Student: The target is YdjM, an uncharacterized protein from Bacillus subtilis.

Target sequence: MLKKVILAAFILVGSTLGAFSFSSDASAKHVNGNITWYNGVGKKGSSGKKLGHWDCATKIGFDVPRNGTKIRAYAKAKPKKVITVYKNDVGRMPNAVLDVSPKAFKALGYPLSKGKVAGHYSY

Starting antibody Fv: VH: QVQLVQSGAEVKKPGASVKVSCKASGYTFTNSVMHWVRQAPGQGLEWMGYIVAFDGETKYNEKFKGKATMTSDTSASTAYMELSSLRSDDTAVYYCARNSYGDGDFYYWGQGTTVTVSS VL: DIVMTQSPSTLSASVGDRVTITCKASQSIGDDLAWYQQKPGKAPKLLISDASTLQSGVPSRFSGSGSGTEFTLTISSLQPDDFATYFCQQPDSDTRTFGQGTKLEIK

The predicted pose of the binder on its target:
């Protein structure tokens, strides 16, 4: 048995998690910083799109992916609560790297009164 | 620019109720959380609770459950706090304060409302 | 609830002095600590967020430090405008807790 071929097949069915290192972090953008919320739902974002609950803003002058970019985000204290948001807005955001809807922020596992959480996003 | 303007001072008798208002301007009212903070004469600051202007969700400090009721009127950009069954130890200054944008601390405060409960 | 304990309760100092106020949390709050200044008859004013981040318009003689359970507010050269009561606050949980305050008096 080829040790790596069997390991790859075993990973597809078993205990060596393809989740841990096989998704190459070098092929994706990773950003750490605060995640905040704003009530932008129903308003036009910088893309011209009417923002929905799962649209987000990124920070002007720091990281401005193409409009419509699919972003995965989580709070560092609750890394299993991963959300998917789509970049369709930008902001100055002096205290955050990602700004999401109220609904998306709650999906990270926090009340809106928290205001901000240390987080991570990738795309 | 951002302002929180509270209703005027109140003098009440024990057993009465009072409703303090906090009118917000200079920002979108539904983009923040409004907190209430109490300060008894010569004492420190006590957090009483909050209301989320967006959806009306409230959280109370356990000490004030049953004493305080927080509401808001989004069409008037105004938060309210009602104190029921007033006692002399409810004499205090009551502040509204909002979450700093993108934070959990309080950059913006109302001027305070003095409530005096005297027998 | 996270208990916030300040020391000292009262501090007498002269213009030009360096003063330090401490705040202790009953459990770790990371760097999630705010400092406020309050003058008689006025609402509190936010000075410092996240243990060490000065708010816009706050003089550079104010500084904050610490993390976990122990925090300090320092005024490097006390000015007449600095005589006030100072409060720490944890905004880390869904609740908020203030320290009991430190009254900074002229002497």
């Amino acid at each position: 048995m080829l040790k790596k071929v069997i390991l790859a097949a075993f990973i597809l069915v078993g205990s060596t998690l393809g989740a841990f290192s096989f998704s190459s972090d070098a092929s994706a953008k990773h950003v750490n910083g605060n995640i905040t919320w704003y009530n932008g739902v129903g308003k036009k974002g910088s893309s011209g799109k009417k923002l929905g609950h799962w649209d987000c803003a990124t920070k002007i002058g720091f990281d401005v992916p193409r409009n419509g970019t699919k972003i995965r985000a989580y709070a560092k204290a609750k890394p299993k609560k991963v959300i998917t948001v789509y970049k369709n807005d930008v902001g100055r955001m002096p205290n955050a790297v990602l700004d999401v809807s109220p609904k998306a922020f709650k999906a990270l596992g926090y009340p809106l009164s928290k205001g901000k959480v240390a987080g991570h996003y990738s795309y | 620019q951002v302002q929180l303007v509270q209703s005027g001072a109140e003098v009440k008798k024990p057993g009465a109720s009072v409703k303090v208002s906090c009118k917000a301007s200079g920002y979108t009212f539904t983009n923040s959380v409004m907190h209430w903070v109490r300060q008894a004469p010569g004492q420190g600051l006590e957090w009483m609770g909050y209301i989320v202007a967006f959806d009306g969700e409230t959280k109370y400090n356990e000490k004030f459950k049953g004493k305080a009721t927080m509401t808001s009127d989004t069409s008037a950009s105004t938060a309210y706090m009602e104190l029921s069954s007033l006692r002399s130890d409810d004499t205090a200054v009551y502040y509204c304060a909002r979450n700093s944008y993108g934070d959990g601390d309080f950059y913006y405060w109302g001027q305070g409302t003095t409530v005096t409960v005297s027998s | 609830d996270i208990v916030m304990t300040q020391s000292p309760s009262t501090l007498s100092a002269s213009v030009g002095d360096r003063v330090t106020i401490t705040c202790k949390a009953s459990q770790s709050i990371g760097d999630d600590l705010a400092w406020y200044q309050q003058k008689p008859g006025k609402a509190p004013k936010l000075l410092i967020s996240d243990a060490s981040t000065l708010q816009s318009g706050v003089p550079s003689r104010f500084s904050g430090s610490g993390s976990g359970t122990e925090f300090t507010l320092t005024i490097s050269s006390l000015q007449p405008d600095d005589f006030a009561t100072y409060f720490c606050q944890q905004p880390d949980s869904d609740t908020r807790t203030f320290g009991q305050g430190t009254k900074l008096e002229i002497k």

Tutor: All structures and binding outcomes here are computed predictions, not experimental measurements.

Student: Numbering each chain sequentially, the first mutant is heavy-chain T30D+D103S. Thr30 grazes target Trp37 and Asn39, while Asp103 rests against target Lys116 and forms a salt bridge with it. What is the expected affinity change?

Tutor: None to speak of, so the starting design remains the parent. Asp30 grazes target Asn39, and Ser103 only skims target Lys114, Gly115 and Lys116. The salt bridge may be dispensable, though paired swaps can mask each other.

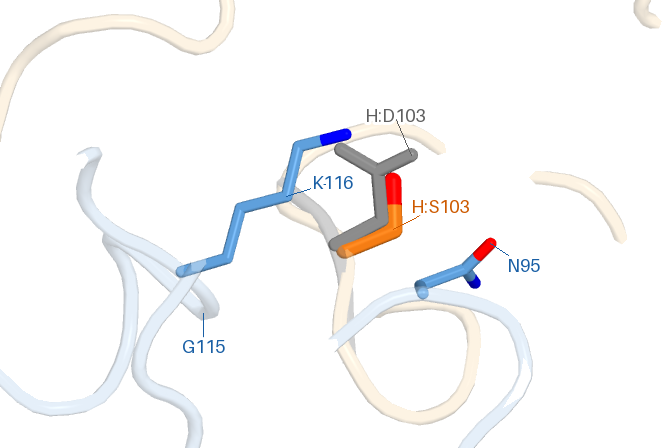
Heavy-chain D103S, with the old side chain gray, the new one orange, and target Asn95, Gly115 and Lys116 blue. In every panel, a dashed line is a polar contact in that particular model; a bond that most other predictions lack is treated as absent in the text.

Student: In heavy-chain F54S+G102T, the original Phe54 lies against target Asn39 and Pro102, and Gly102 brushes target Thr36, Asn95, Gly115 and Lys116. Is the binder predicted to become less sticky?

Tutor: Yes, far less, and no reliable bound arrangement emerges. Serine removes an aromatic surface, and threonine adds bulk where there was no side chain. Either could be responsible.

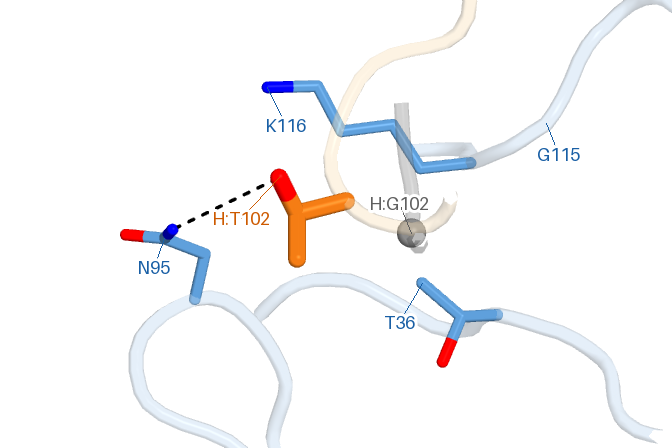
Heavy-chain G102T with target Thr36, Asn95, Gly115 and Lys116.

Student: Does heavy-chain T30D alone, at the threonine grazing target Trp37 and Asn39, improve predicted binding over the parent?

Tutor: No, it declines. Asp30 lightly touches those residues and target Lys43, without a salt bridge. Elsewhere, contacts with target Tyr38 and Asn95 appear, but heavy-chain Asn99 and light-chain Asp92 lose hydrogen bonds to target Ser113 and Lys114, respectively. Those losses may outweigh the gains.

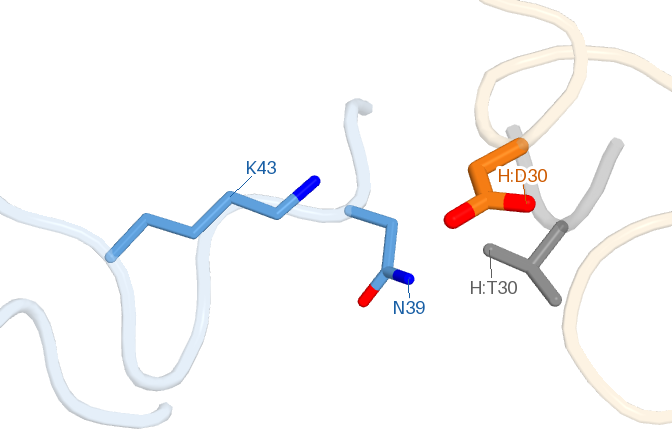
Heavy-chain T30D with target Asn39 and Lys43.

Student: How does heavy-chain F54W + light-chain D94T fare? Phe54 contacts target Asn39 and Pro102, while Asp94 sits against target Pro111 and hydrogen-bonds to target Ser113.

Tutor: Far worse in the prediction, with no trustworthy placement. Tryptophan may be too large, or threonine may be a poor substitute for a carboxylate accepting a hydrogen bond.

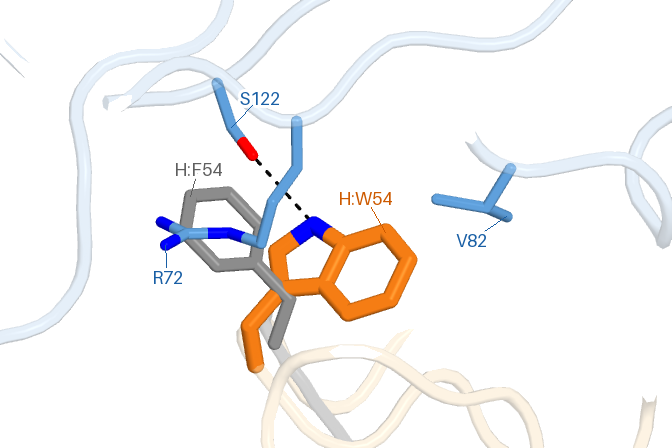
Heavy-chain F54W, with the old binder overlaid on the new pose, and target Arg72, Val82 and Ser122.

Student: Heavy-chain D103S alone replaces the aspartate paired with target Lys116. Does it retain less predicted affinity than the parent?

Tutor: No, about the same. Ser103 skims target Lys114 through Lys116, and heavy-chain Phe54 loses its packing against target Asn39. The salt bridge seems to add little, perhaps because light-chain Asp50 also pairs with that lysine.

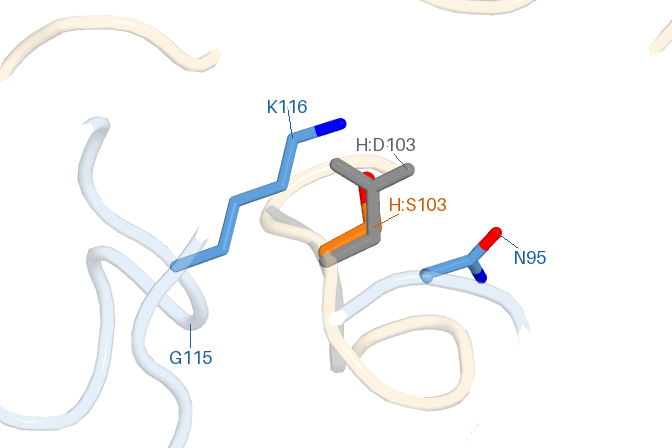
Heavy-chain D103S with target Asn95, Gly115 and Lys116.

Student: What affinity change is expected for heavy-chain Y50T+D55W? Both lie in CDR-H2, where Tyr50 leans on target Ser113 and Asp55 just reaches target Lys106.

Tutor: A large decrease, leaving the complex too uncertain to read contacts from. Threonine may fall short of target Ser113, or tryptophan may sit badly where an acid lay near a lysine.

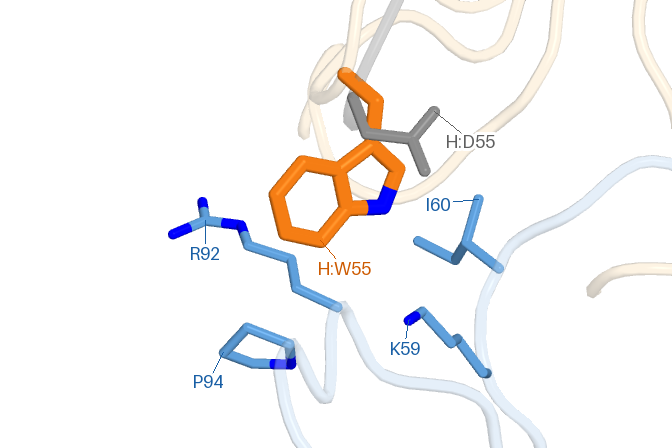
Heavy-chain D55W, with the old binder overlaid on the new pose, and target Lys59, Ile60, Arg92 and Pro94.

Student: Heavy-chain F54Y + light-chain R96Y changes the ring against target Asn39 and Pro102, and the arginine hydrogen-bonded to the backbone of target Ser113. Is the modelled binder less sticky?

Tutor: Yes, much less, with no convincing pose. The added hydroxyl at heavy-chain position 54 may be hard to accommodate, but losing the arginine's hydrogen bond could equally explain it.

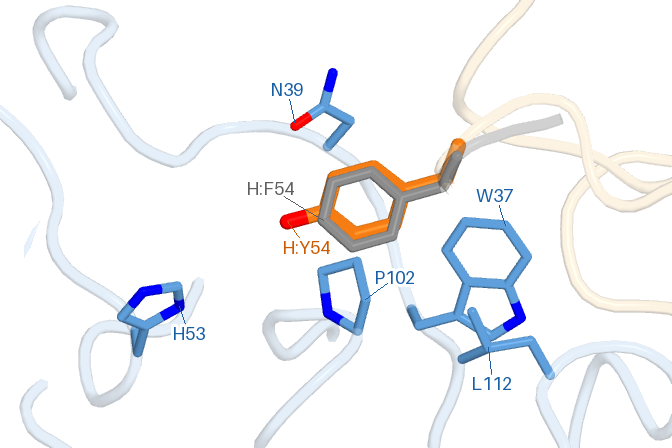
Heavy-chain F54Y with target Trp37, Asn39, His53, Pro102 and Leu112.

Student: Does heavy-chain G102A improve predicted binding? This is the CDR-H3 glycine brushing target Thr36, Asn95, Gly115 and Lys116.

Tutor: No, it declines sharply, and the binder cannot be placed reliably. One methyl group is enough, which suggests that the loop needs either very close clearance or a backbone shape that glycine adopts most easily.

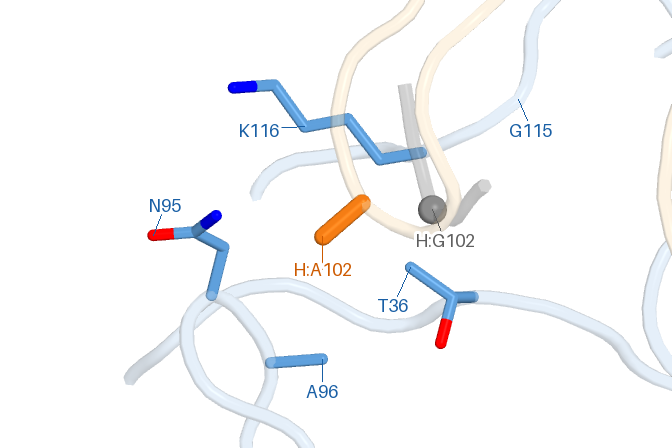
Heavy-chain G102A with target Thr36, Asn95, Ala96, Gly115 and Lys116.

Student: How does heavy-chain S32M fare against the parent? Ser32, in CDR-H1, makes only glancing contact with target Trp37.

Tutor: It is predicted to fare far worse, without a dependable pose. That faint contact doesn't explain the drop; the longer methionine might crowd its own loop.

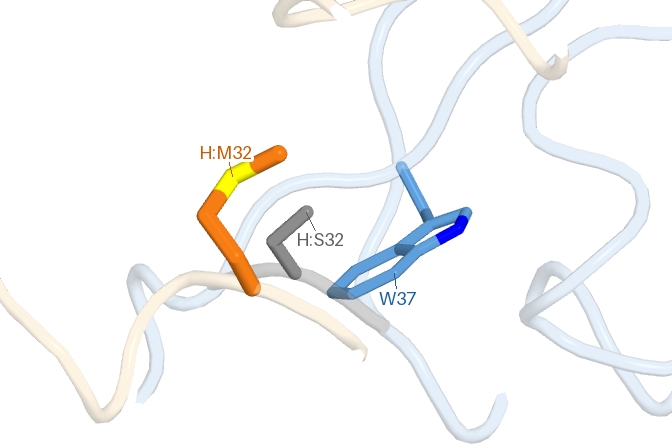
Heavy-chain S32M with target Trp37.

Student: Heavy-chain N99T+D103N replaces a hydrogen-bond partner of the target Ser113 backbone and the acid paired with target Lys116. Does it retain less predicted affinity?

Tutor: Yes, far less, and its contacts are uncertain. Since heavy-chain position 103 tolerates serine, suspicion falls on the short, branched Thr99, though that swap is not isolated.

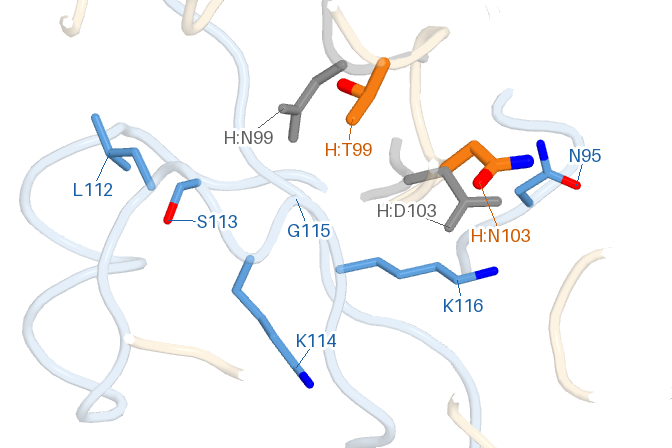
Heavy-chain N99T+D103N with target Asn95 and Leu112 through Lys116.

Student: What is the expected affinity change for heavy-chain D103E + light-chain D92F? These aspartates form salt bridges with target Lys116 and Lys114, respectively, and Asp92 also makes a backbone hydrogen bond to Lys114.

Tutor: Essentially none, so the parent stays. Glu103 keeps its bridge, while Phe92 keeps only the backbone bond. Other contacts form with target Ser113 and Lys114, and heavy-chain Phe54 loses its packing against target Asn39. Gains and losses may cancel.

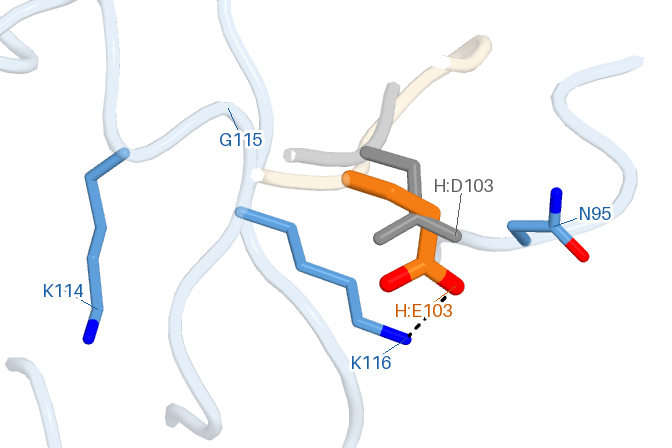
Heavy-chain D103E with target Asn95, Lys114, Gly115 and Lys116.

Student: Does heavy-chain N99Q + light-chain D92Y improve predicted binding? Asn99 hydrogen-bonds to the target Ser113 backbone, and Asp92 has its salt bridge and backbone bond to target Lys114.

Tutor: Yes, it improves, and this mutant becomes the parent. Gln99 keeps the hydrogen bond and also packs against target Ser113, while Tyr92 keeps just the backbone bond. Heavy-chain Asn31 and Phe54 lose contacts with target Asn39, as does heavy-chain Val33 with target Ser113. Glutamine's extra methylene plausibly gives a closer fit while preserving the amide, but the credit belongs to the pair.

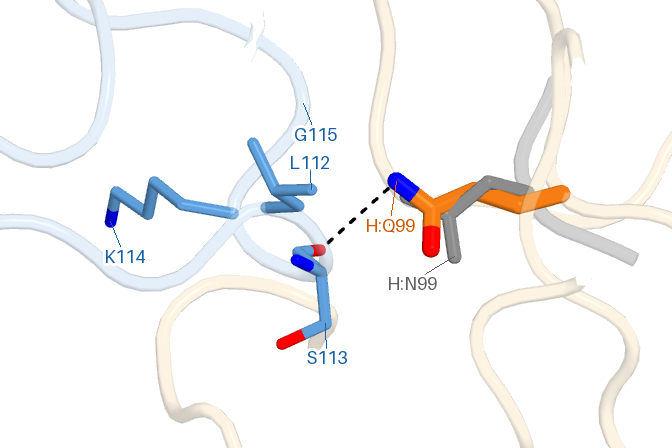
Heavy-chain N99Q with target Leu112, Ser113, Lys114 and Gly115.

Student: On this parent, how does heavy-chain D103G fare? Asp103 still lies against target Lys116 and pairs with its charge.

Tutor: About equally in the prediction, so it is not kept. Gly103 hardly contacts the target, but light-chain Asp32 picks up a bridge to target Lys116, possibly compensating. Heavy-chain Phe54 trades packing against target Pro102 and Leu112 for Asn39.

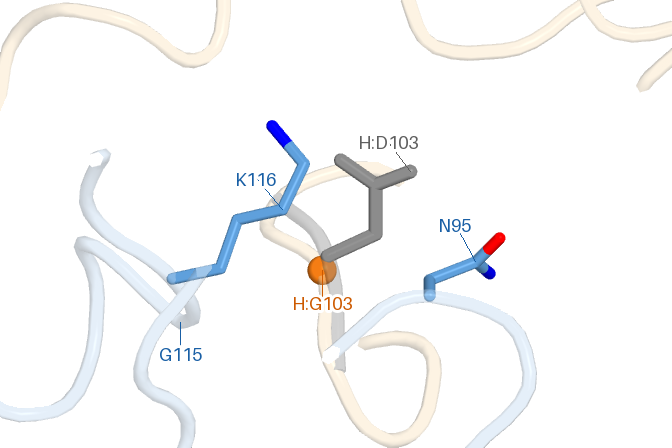
Heavy-chain D103G with target Asn95, Gly115 and Lys116.

Student: Heavy-chain Thr30 now grazes only target Asn39. Does T30D on this parent retain less predicted affinity?

Tutor: No, it holds slightly more and is carried forward. Asp30 makes a backbone hydrogen bond to target Asn39, heavy-chain Asn31 regains its bond there, and heavy-chain Phe54 packs against target Trp37 and Asn39. The same swap hurt the starting design, so its value seems to depend on context, perhaps through loop positioning more than charge.

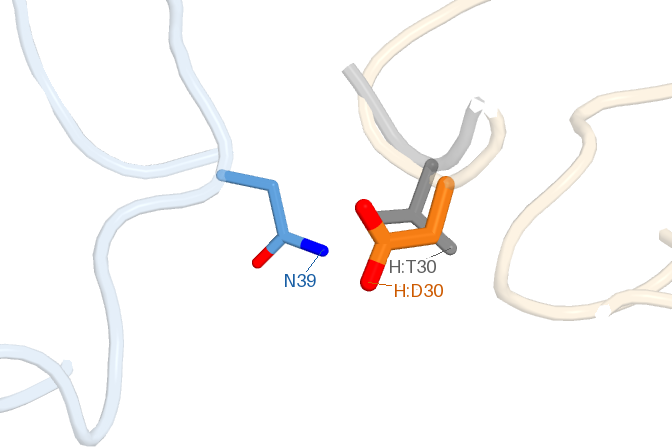
Heavy-chain T30D with target Asn39.

Student: What affinity change is expected for heavy-chain G102E + light-chain D94M? Gly102 still brushes target Thr36, Asn95, Gly115 and Lys116, and Asp94 engages target Pro111 and Ser113.

Tutor: A large decrease, with no credible pose. That fits a need for glycine at heavy-chain position 102, although methionine also gives up the aspartate's hydrogen-bonding group.

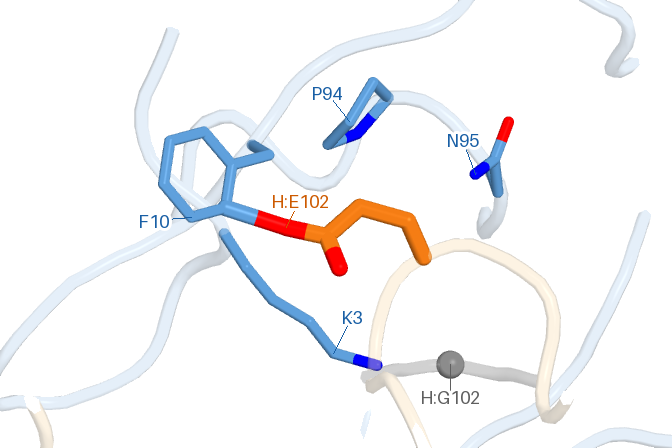
Heavy-chain G102E, with the old binder overlaid on the new pose, and target Lys3, Phe10, Pro94 and Asn95.

Student: With heavy-chain V33I + light-chain P91D, is the binder predicted to be less sticky? Val33 rests on target Trp37, and Pro91 has no consistent target contact.

Tutor: No, slightly stickier, and both swaps join the parent. Ile33 reaches target Trp37, Leu112 and Ser113, although heavy-chain Gln99 loses a hydrogen bond to the target Leu112 backbone. Asp91 makes no steady contact. Isoleucine's extra carbon may fill a gap, but an indirect effect of Asp91 remains possible.

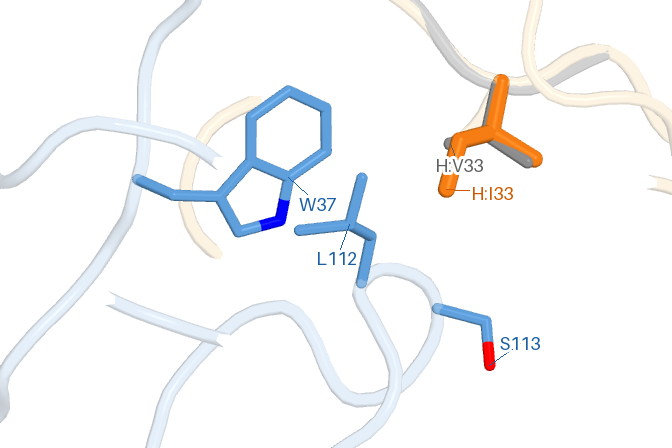
Heavy-chain V33I, with the old binder overlaid on the new pose, and target Trp37, Leu112 and Ser113.

Student: Does heavy-chain D103S + light-chain S52T improve predicted binding? Asp103 bridges to target Lys116, while Ser52 has no lasting target contact.

Tutor: No, it is on a par, so neither swap is kept. Ser103 skims target Lys114 through Lys116, and Thr52 gains no steady contact. Again the bridge looks optional.

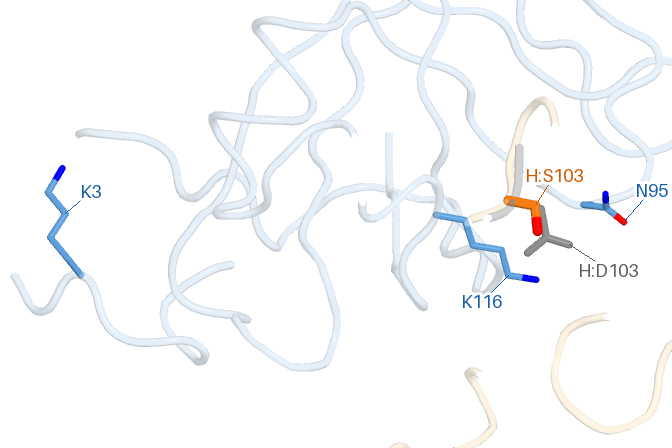
Heavy-chain D103S with target Lys3, Asn95 and Lys116.

Student: Which design is best overall?

Tutor: The one with heavy-chain T30D+V33I+N99Q and light-chain P91D+D92Y. It is predicted to bind far better than the start, with moderate confidence in its interface.

Final sequence: VH: QVQLVQSGAEVKKPGASVKVSCKASGYTFDNSIMHWVRQAPGQGLEWMGYIVAFDGETKYNEKFKGKATMTSDTSASTAYMELSSLRSDDTAVYYCARQSYGDGDFYYWGQGTTVTVSS VL: DIVMTQSPSTLSASVGDRVTITCKASQSIGDDLAWYQQKPGKAPKLLISDASTLQSGVPSRFSGSGSGTEFTLTISSLQPDDFATYFCQQDYSDTRTFGQGTKLEIK

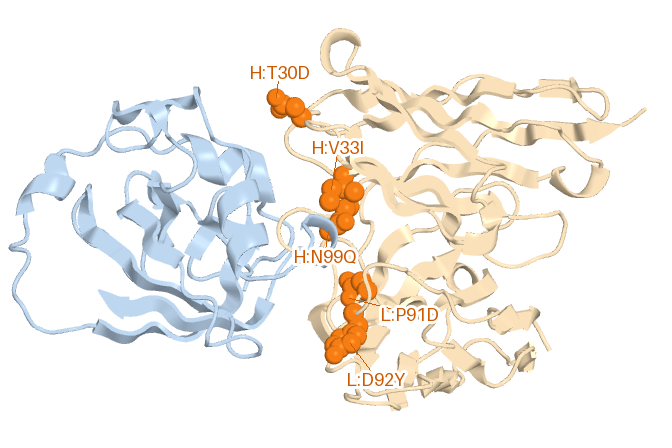
The final complex, with the target pale blue, the binder pale orange, and side chains that differ from the start as orange spheres.

Student: What does this target want from a binder?

Tutor: The predictions favor close packing and hydrogen bonds around target Ser113, supplied by the amide of heavy-chain Gln99, the ring of heavy-chain Tyr50, and light-chain Asp94 and Arg96. Nonpolar heavy-chain Ile33 and Phe54 cover target Trp37 and Leu112, while heavy-chain Asp30 and Asn31 hydrogen-bond to target Asn39, though Asp30 helps only in the later background.

Acids meet the target's lysines: heavy-chain Glu57 at Lys106, light-chain Asp32 at Lys114 and light-chain Asp50 at Lys116. Not every bridge is needed, since heavy-chain position 103 tolerates serine or glycine, and light-chain position 92 accepts an aromatic ring in the pairs tried.

The predictions argue most clearly against replacing heavy-chain Gly102 or putting methionine at heavy-chain position 32. They also suggest caution at heavy-chain Tyr50, Phe54 and Asp55, at light-chain Asp94 and Arg96, and with threonine at heavy-chain position 99, although that evidence comes only from paired swaps.